# Editing a minibinder against a Fur family regulator

The target is a Fur family transcriptional regulator from Alicyclobacillus.

Target sequence: MANLTKQRRAVLEVVKESHDHPTAADIMDRLREKDYKFAYATVYNSLKYLVEQGLIQELHITNGVSRYDGRMEEHHHAVCDKCGKMVEVLTELPEDFLQRVVAETGFEIHHHHLIFHGLCADCKSSAGRTPS

Starting binder: DIPYLIDEFNRISLYEYDIMRAIIKYLKERPGGISDEEALRIEERFEDLMDELEERFKRFLRRLAQ

The predicted pose of the binder on its target:
Amino acid sequence: MANLTKQRRAVLEVVKESHDHPTAADIMDRLREKDYKFAYATVYNSLKYLVEQGLIQELHITNGVSRYDGRMEEHHHAVCDKCGKMVEVLTELPEDFLQRVVAETGFEIHHHHLIFHGLCADCKSSAGRTPS
Amino acid sequence: DIPYLIDEFNRISLYEYDIMRAIIKYLKERPGGISDEEALRIEERFEDLMDELEERFKRFLRRLAQ
């Protein structure tokens, strides 16, 4: 069973409560809103520990900025390349998708995470608009 | 510059955590080593000290920037 310091428990709570896939910076801000004054290194190491223990997931996006997800179920995500908004994609892949990936690569696949990059609804609407 | 020094402080603090983890591992694995409960208390005390150190260091740097 994973041993949790009070700092680790607080970080886990914030990640579990956050359904918008926060970055470490977002998590630090939310901890401060709850009156926790944890060091950067404390928060970073807590997140690393929680990922290593399988209590949260680390999601990588472009440029190496990690986001964190308190759900351990495999879900797909979409990220807006303009504003950084990330949402869960609940649409399931075709049943043979992973079989085809195995056939192509020869890998035994234990986990998978798909991240779709594009523009969110708000940024998509703004992208087609000219200032007037 | 102050933003660079804060970044360097954060990087150094990560190494201090690595050292603490190595010390805890050693203390747990030696004959007659510490319990999981003792290790947790030590880790929490270390985290408390690091939290206080960062706050004091940042406060010091902010004074220098003024």

All structures and outcomes here come from computation, and none is measured experimentally.

## Round 1

What do Y17R in the binder's first helix, and L40R and E55S in its second, do?

Prediction: They are severely damaging, leaving no reliable model of the complex. Originally, binder Tyr17 lies against target Ala41, Thr42 and Asn45, Leu40 covers target Asn3, Leu4 and Thr5, and Glu55 only grazes target Lys37. Arginines may be poor replacements for packing residues on this positively charged surface.

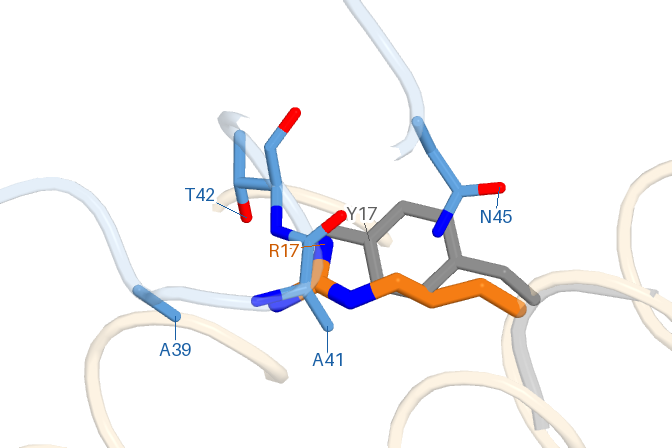
Y17R overlaid on the earlier pose, with the old side chain gray, the new one orange, and target Ala39, Ala41, Thr42 and Asn45 blue. Only one of the repeated predictions is pictured each time, with dashes for its possible hydrogen bonds; only those that persist from model to model count as bonds in the text.

## Round 2

How does the starting design respond to R21K, E43I and E47D?

Prediction: Binding is expected to be impaired, and the binder's placement becomes uncertain. Beforehand, binder Arg21 hydrogen-bonds to target Asn45, while the second helix's Glu43 and Glu47 form salt bridges with target Arg8. Removing one acid and shortening the other may undo that pairing.

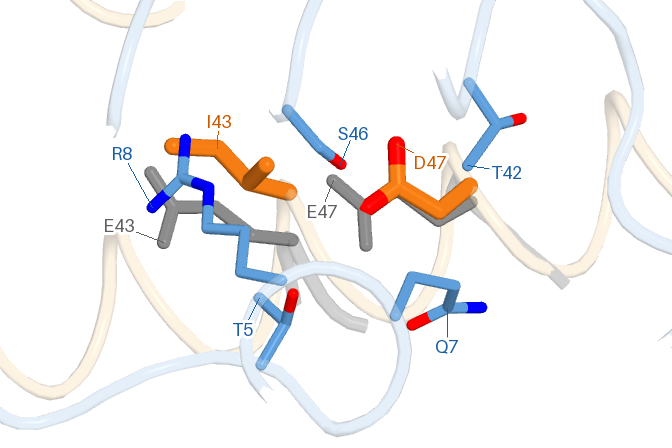
E47D and E43I with target Thr5, Gln7 and Arg8.

## Round 3

What happens with E47M alone?

Prediction: The edit is advantageous, giving the best design so far. Methionine keeps glutamate's packing against target Thr5 and Gln7 but gives up the Thr5 hydrogen bond, Thr42 contact and Arg8 salt bridge. Binder Asp51 also loses its hydrogen bond to target Gln7. Perhaps a flexible, nonpolar chain is easier to bury here than a charge.

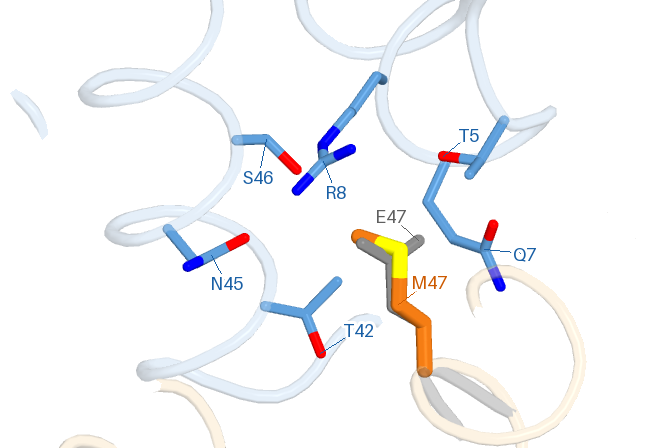
E47M with target Thr5, Gln7, Arg8 and Thr42.

## Round 4

With Met47 in the binder, how does D51F, one turn along, fare?

Prediction: It is predicted to impair binding. Aspartate hydrogen-bonds to target Thr42 and the Ala39 backbone, whereas phenylalanine simply rests against target Lys37 and Phe38. Binder Tyr17 also leaves target Ala41 and Thr42, bonding to Arg8 instead, which suggests that the small polar residue helps seat both helices.

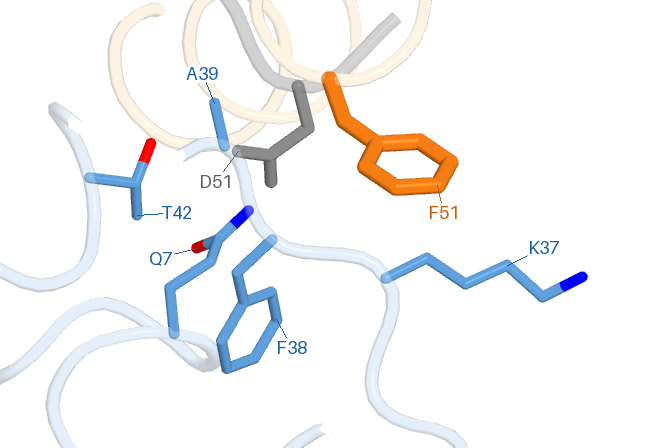
D51F with target Lys37, Phe38, Ala39 and Thr42.

## Round 5

What follows from N10R, R21A and E54I?

Prediction: The combination is strongly damaging, with no dependable pose. In the best design so far, binder Asn10 touches target Tyr40, and binder Glu54 hydrogen-bonds to that tyrosine's backbone, which an isoleucine side chain cannot do. Any relief from removing binder Arg21's charge near target Lys48 appears insufficient.

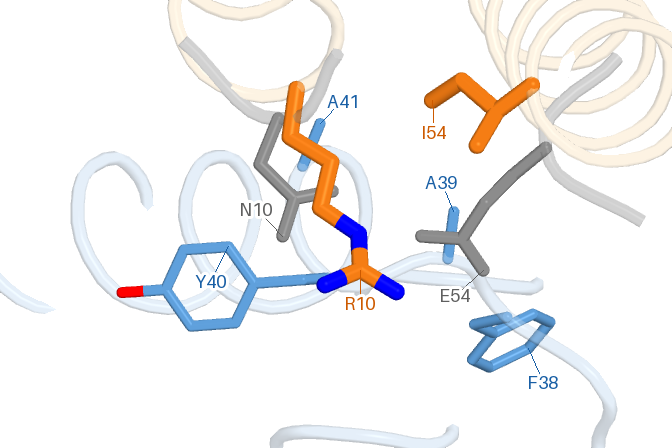
E54I and N10R with target Ala39 and Tyr40.

## Round 6

What is the effect of N10F, Y17R and E44L?

Prediction: Modelled binding is greatly impaired, and the new contacts cannot be assigned. All three replaced residues touch the target: Asn10 at its Tyr40, Tyr17 through a hydrogen bond to its Thr42, and Glu44 through another to its Lys6 backbone. Losing these anchors on both helices may be responsible.

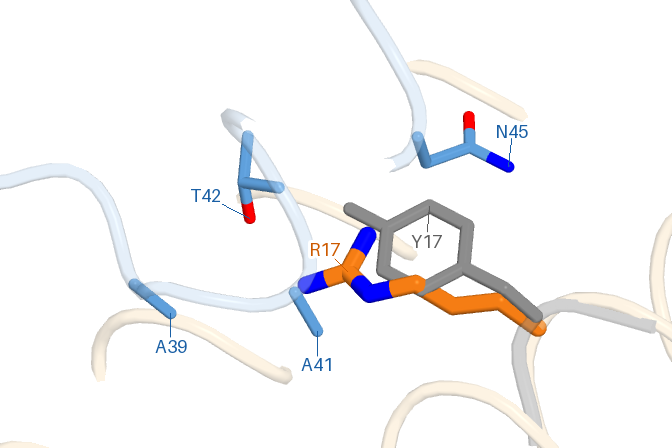
Y17R superimposed on the earlier pose, with target Ala41, Thr42 and Asn45.

## Round 7

How do Y15R in the first helix, and R41E and K58F in the second, affect the design?

Prediction: They are predicted to improve binding, and all join E47M in the best design so far. None of these positions holds a steady target contact before or after, so contacts do not explain the gain. The binder's more negative net charge might suit this basic patch.

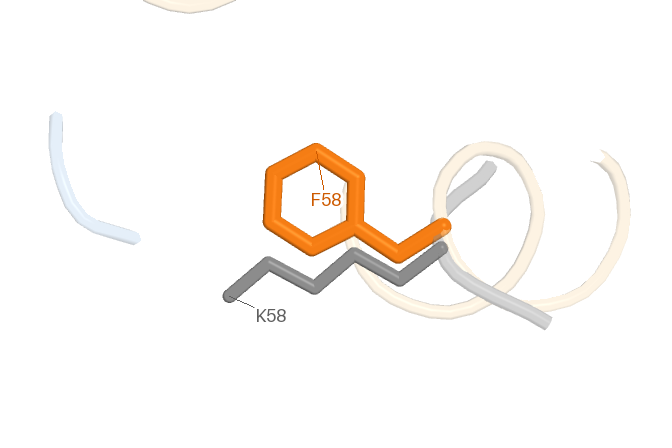
K58F, with no target residue near enough to draw.

## Round 8

What comes of Y17F, R21F and E44P?

Prediction: The set is heavily damaging, and no trustworthy complex emerges. Phenylalanine lacks both the hydroxyl that links binder Tyr17 to target Thr42 and the charge that now pairs binder Arg21 with target Glu52. Proline cannot reproduce glutamate's bond to the target's Lys6 backbone and may distort the second helix.

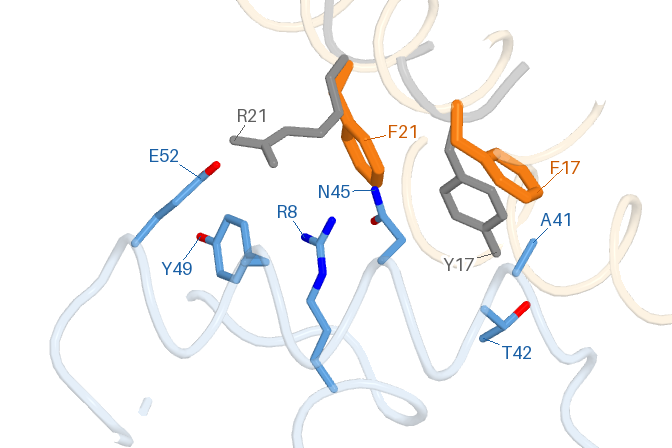
Y17F and R21F overlaid on the earlier pose, with target Thr42, Tyr49 and Glu52.

## Round 9

How do the first-helix edits L14I, Y17S and D18H fare?

Prediction: They sharply impair computed binding. Binder Ile14 retains contact with target Ala41 and Tyr44 and adds Tyr40. Serine, however, offers only a hydrogen bond to target Asn45 in place of tyrosine's broad packing, and histidine loses aspartate's salt bridge to target Lys48. These losses probably outweigh the added contact.

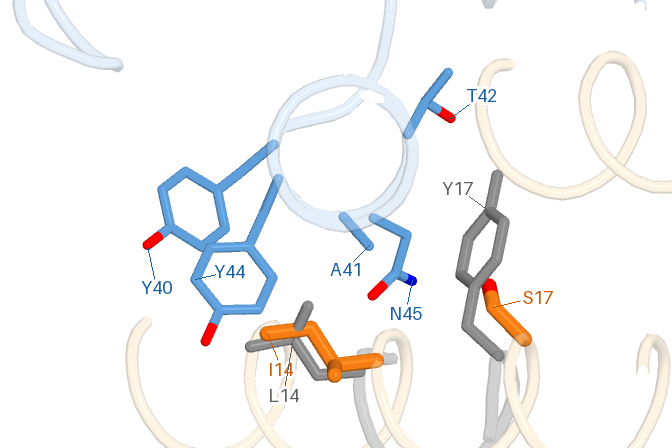
L14I and Y17S with target Tyr40, Ala41, Tyr44 and Asn45.

## Round 10

What do L14M, E44Y and E54Q do together?

Prediction: They are severely damaging, although binder positions 14 and 54 keep their contacts. Binder Tyr44 spreads across target Thr5, Lys6 and Gln7 without glutamate's backbone hydrogen bond, and binder Asp48 loses its salt bridge to target Lys6. Removing two acids facing a basic surface may contribute.

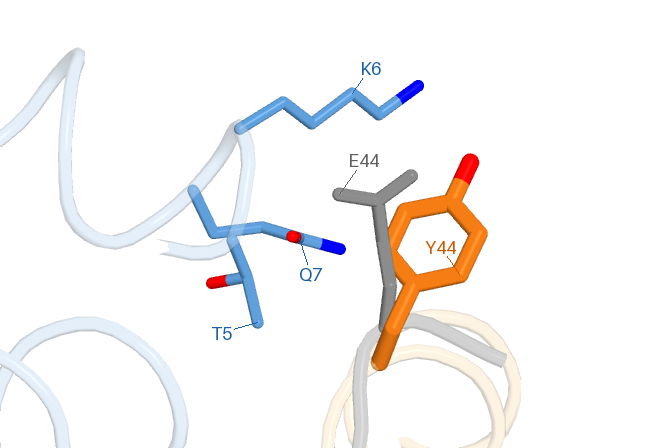
E44Y with target Thr5, Lys6 and Gln7.

## Round 11

What happens when Y17Q, E44K and D51M are combined?

Prediction: Binding is expected to be greatly impaired, with the pose left unresolved. The edits replace both binder residues that hydrogen-bond to target Thr42, Tyr17 and Asp51. They also reverse a charge beside target Lys6, possibly causing repulsion.

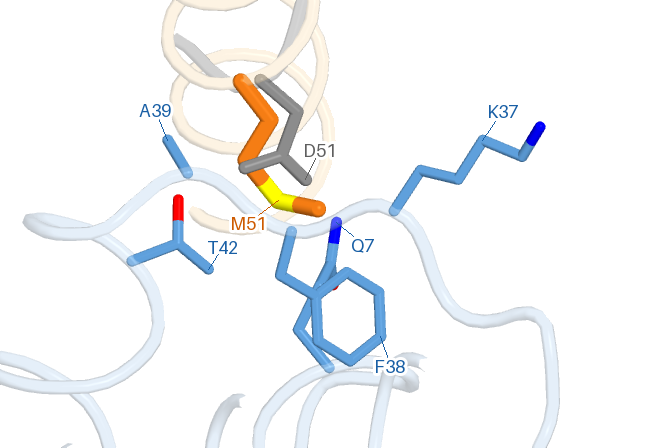
D51M placed on the earlier pose, with target Phe38, Ala39 and Thr42.

## Round 12

What is the effect of I24V in the first helix?

Prediction: It is tolerated, with essentially no change, and is not carried forward. Neither side chain makes lasting contact with the target, so trimming one carbon presumably leaves the interface alone.

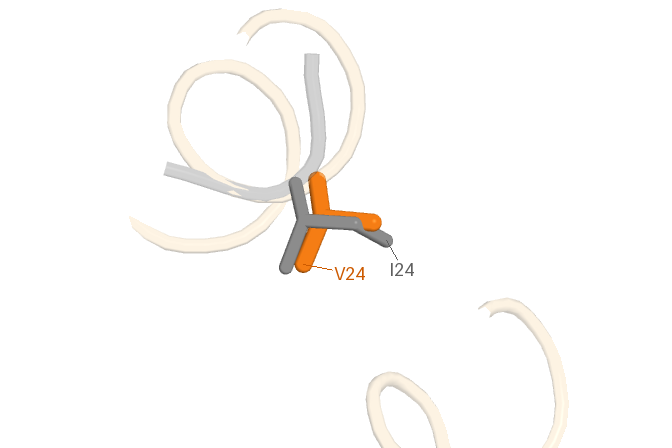
I24V, with no target residue within drawing range.

## Round 13

How does the design respond to N10R, Y17W and E44T?

Prediction: These edits are strongly damaging. Binder position 10 still touches target Tyr40, but tryptophan engages only target Asn45, abandoning Ala41 and Thr42. Binder Thr44 merely brushes target Thr5 and Gln7, losing the Lys6 backbone bond. The ring may be too bulky and the threonine too short.

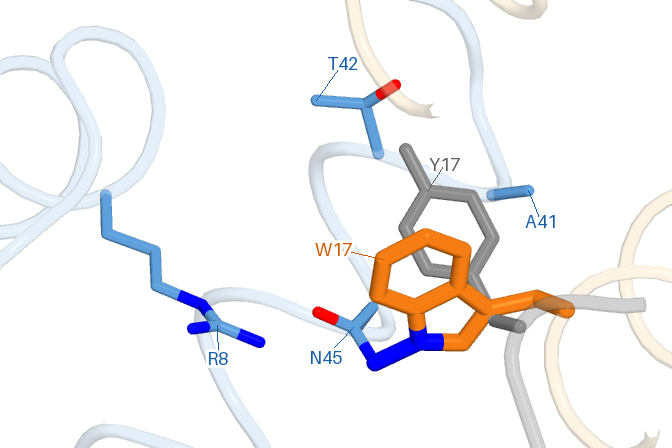
Y17W with target Ala41, Thr42 and Asn45.

## Round 14

What follows from Y17V, K28L and M47L?

Prediction: Modelled binding is badly impaired, and the binder cannot be placed reliably. Valine lacks tyrosine's reach and hydroxyl, while branched leucine may not follow methionine's path along target Thr5, Gln7 and, by now, Arg8. Binder Lys28 has no steady contact to lose.

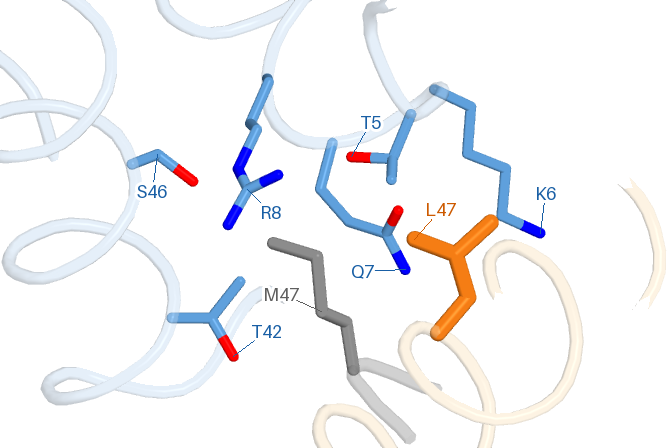
M47L overlaid on the earlier pose, with target Thr5, Gln7 and Arg8.

## Round 15

What do N10D, L14M and D18M do along the first helix?

Prediction: They are heavily damaging. Binder positions 10 and 14 keep their packing, with Met14 also reaching target Tyr40. The clearest loss is binder Asp18's salt bridge to target Lys48, which methionine cannot replace. That is a plausible cause, though no variant isolates it.

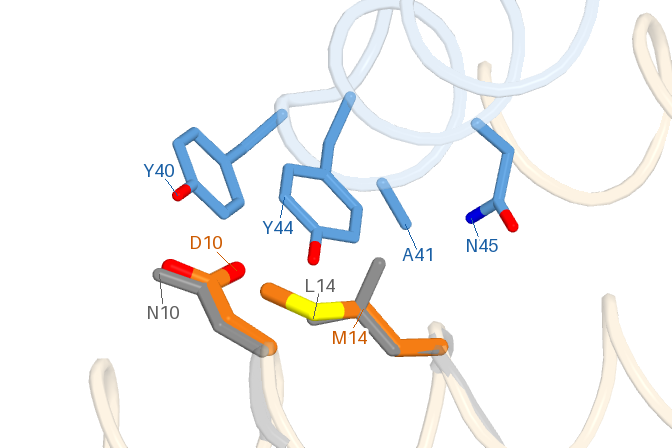
L14M and N10D with target Tyr40, Ala41 and Tyr44.

## Round 16

How do R21F, E44R and M47L fare?

Prediction: They are predicted to impair binding severely, leaving no convincing arrangement. Phenylalanine cannot maintain the salt bridge to target Glu52, arginine brings positive charge toward target Lys6, and leucine reshapes the surface facing target Thr5 and Gln7. Any of these could contribute.

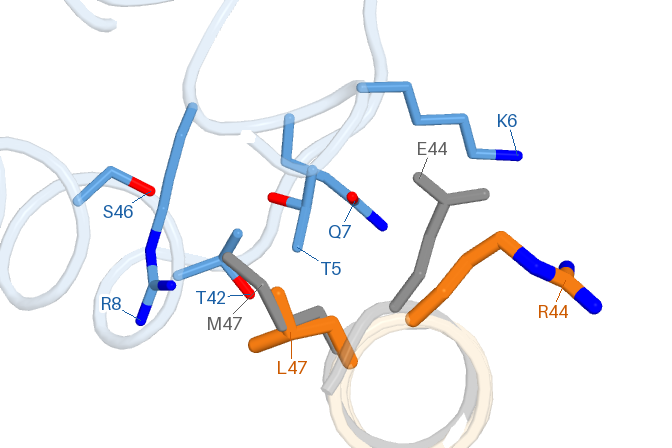
M47L and E44R superimposed on the earlier pose, with target Thr5, Lys6 and Gln7.

## Round 17

What comes of the loop edits D1S and R30V with D48N in the second helix?

Prediction: They are advantageous, and all enter the best design so far. Neither loop position steadily touches the target. Binder Asn48 keeps the hydrogen bond to target Gln7 but loses the Lys6 salt bridge, and binder Glu44 loses its bond to that lysine's backbone. New contacts may compensate: binder Leu14 meets target Tyr40, binder Arg21 meets target Tyr49, and binder Asp51 again hydrogen-bonds to target Gln7.

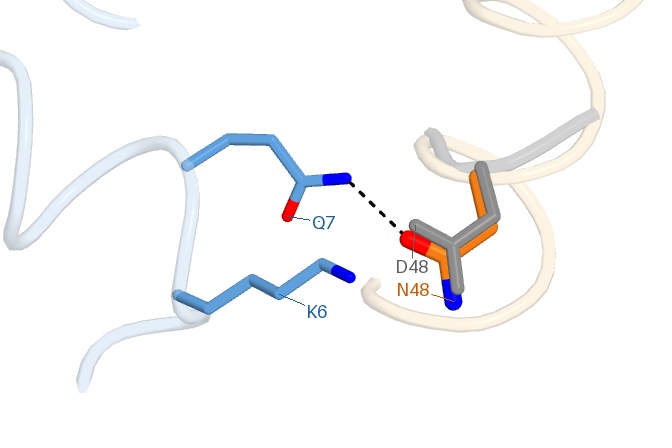
D48N with target Lys6 and Gln7.

## Round 18

What happens with D51Y alone?

Prediction: It greatly impairs computed binding. Tyrosine leans on target Lys37 and Phe38, forfeiting aspartate's hydrogen bonds to target Gln7, Thr42 and the Ala39 backbone. As with D51F, binder Tyr17 loses its bond to target Thr42, suggesting that a large ring here disrupts a shared polar network.

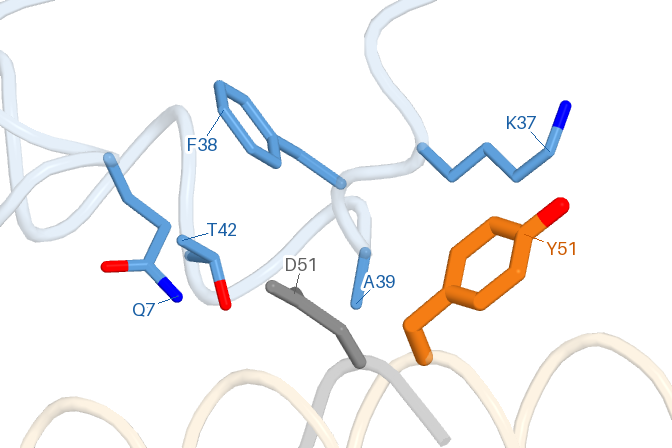
D51Y with target Gln7, Lys37, Phe38 and Thr42.

## What this target wants from a binder

The overall best design comes from round 17 and is predicted to bind far better than the start, with a confidently modelled interface. It carries D1S, Y15R, R30V, R41E, E47M, D48N and K58F.

Final binder: SIPYLIDEFNRISLREYDIMRAIIKYLKEVPGGISDEEALEIEERFMNLMDELEERFFRFLRRLAQ

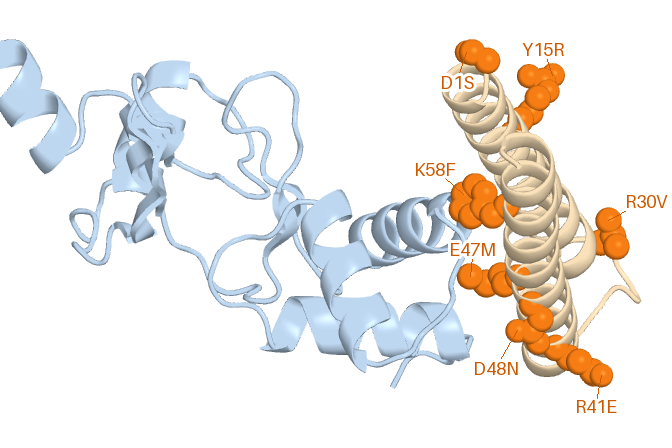
The final complex, with the target pale blue, the binder pale orange and side chains that differ from the start as orange spheres.

The predictions favor binder Tyr17 and Asp51 hydrogen-bonding to target Thr42. Single edits show that aromatic rings are unfavorable at position 51. Every variant replacing Tyr17 fares much worse, though always alongside other edits.

Elsewhere on the second helix, the models prefer methionine to glutamate at 47, against target Thr5 and Gln7. They retain nonpolar Leu40, acidic Glu43 opposite target Arg8, Glu44 beside target Lys6, and Glu54 at the target's Tyr40 backbone. Position 48 accepts a neutral hydrogen-bonding side chain. On the first helix, Asn10 and Leu14 pack around target Tyr40, while acidic Asp18 and basic Arg21 complement target Lys48 and Glu52. Except for Met47, these preferences rest on combined edits.

The predictions argue against adding positive charge opposite target Lys6 and Arg8, putting proline in the contacting helix, or replacing several interface residues at once.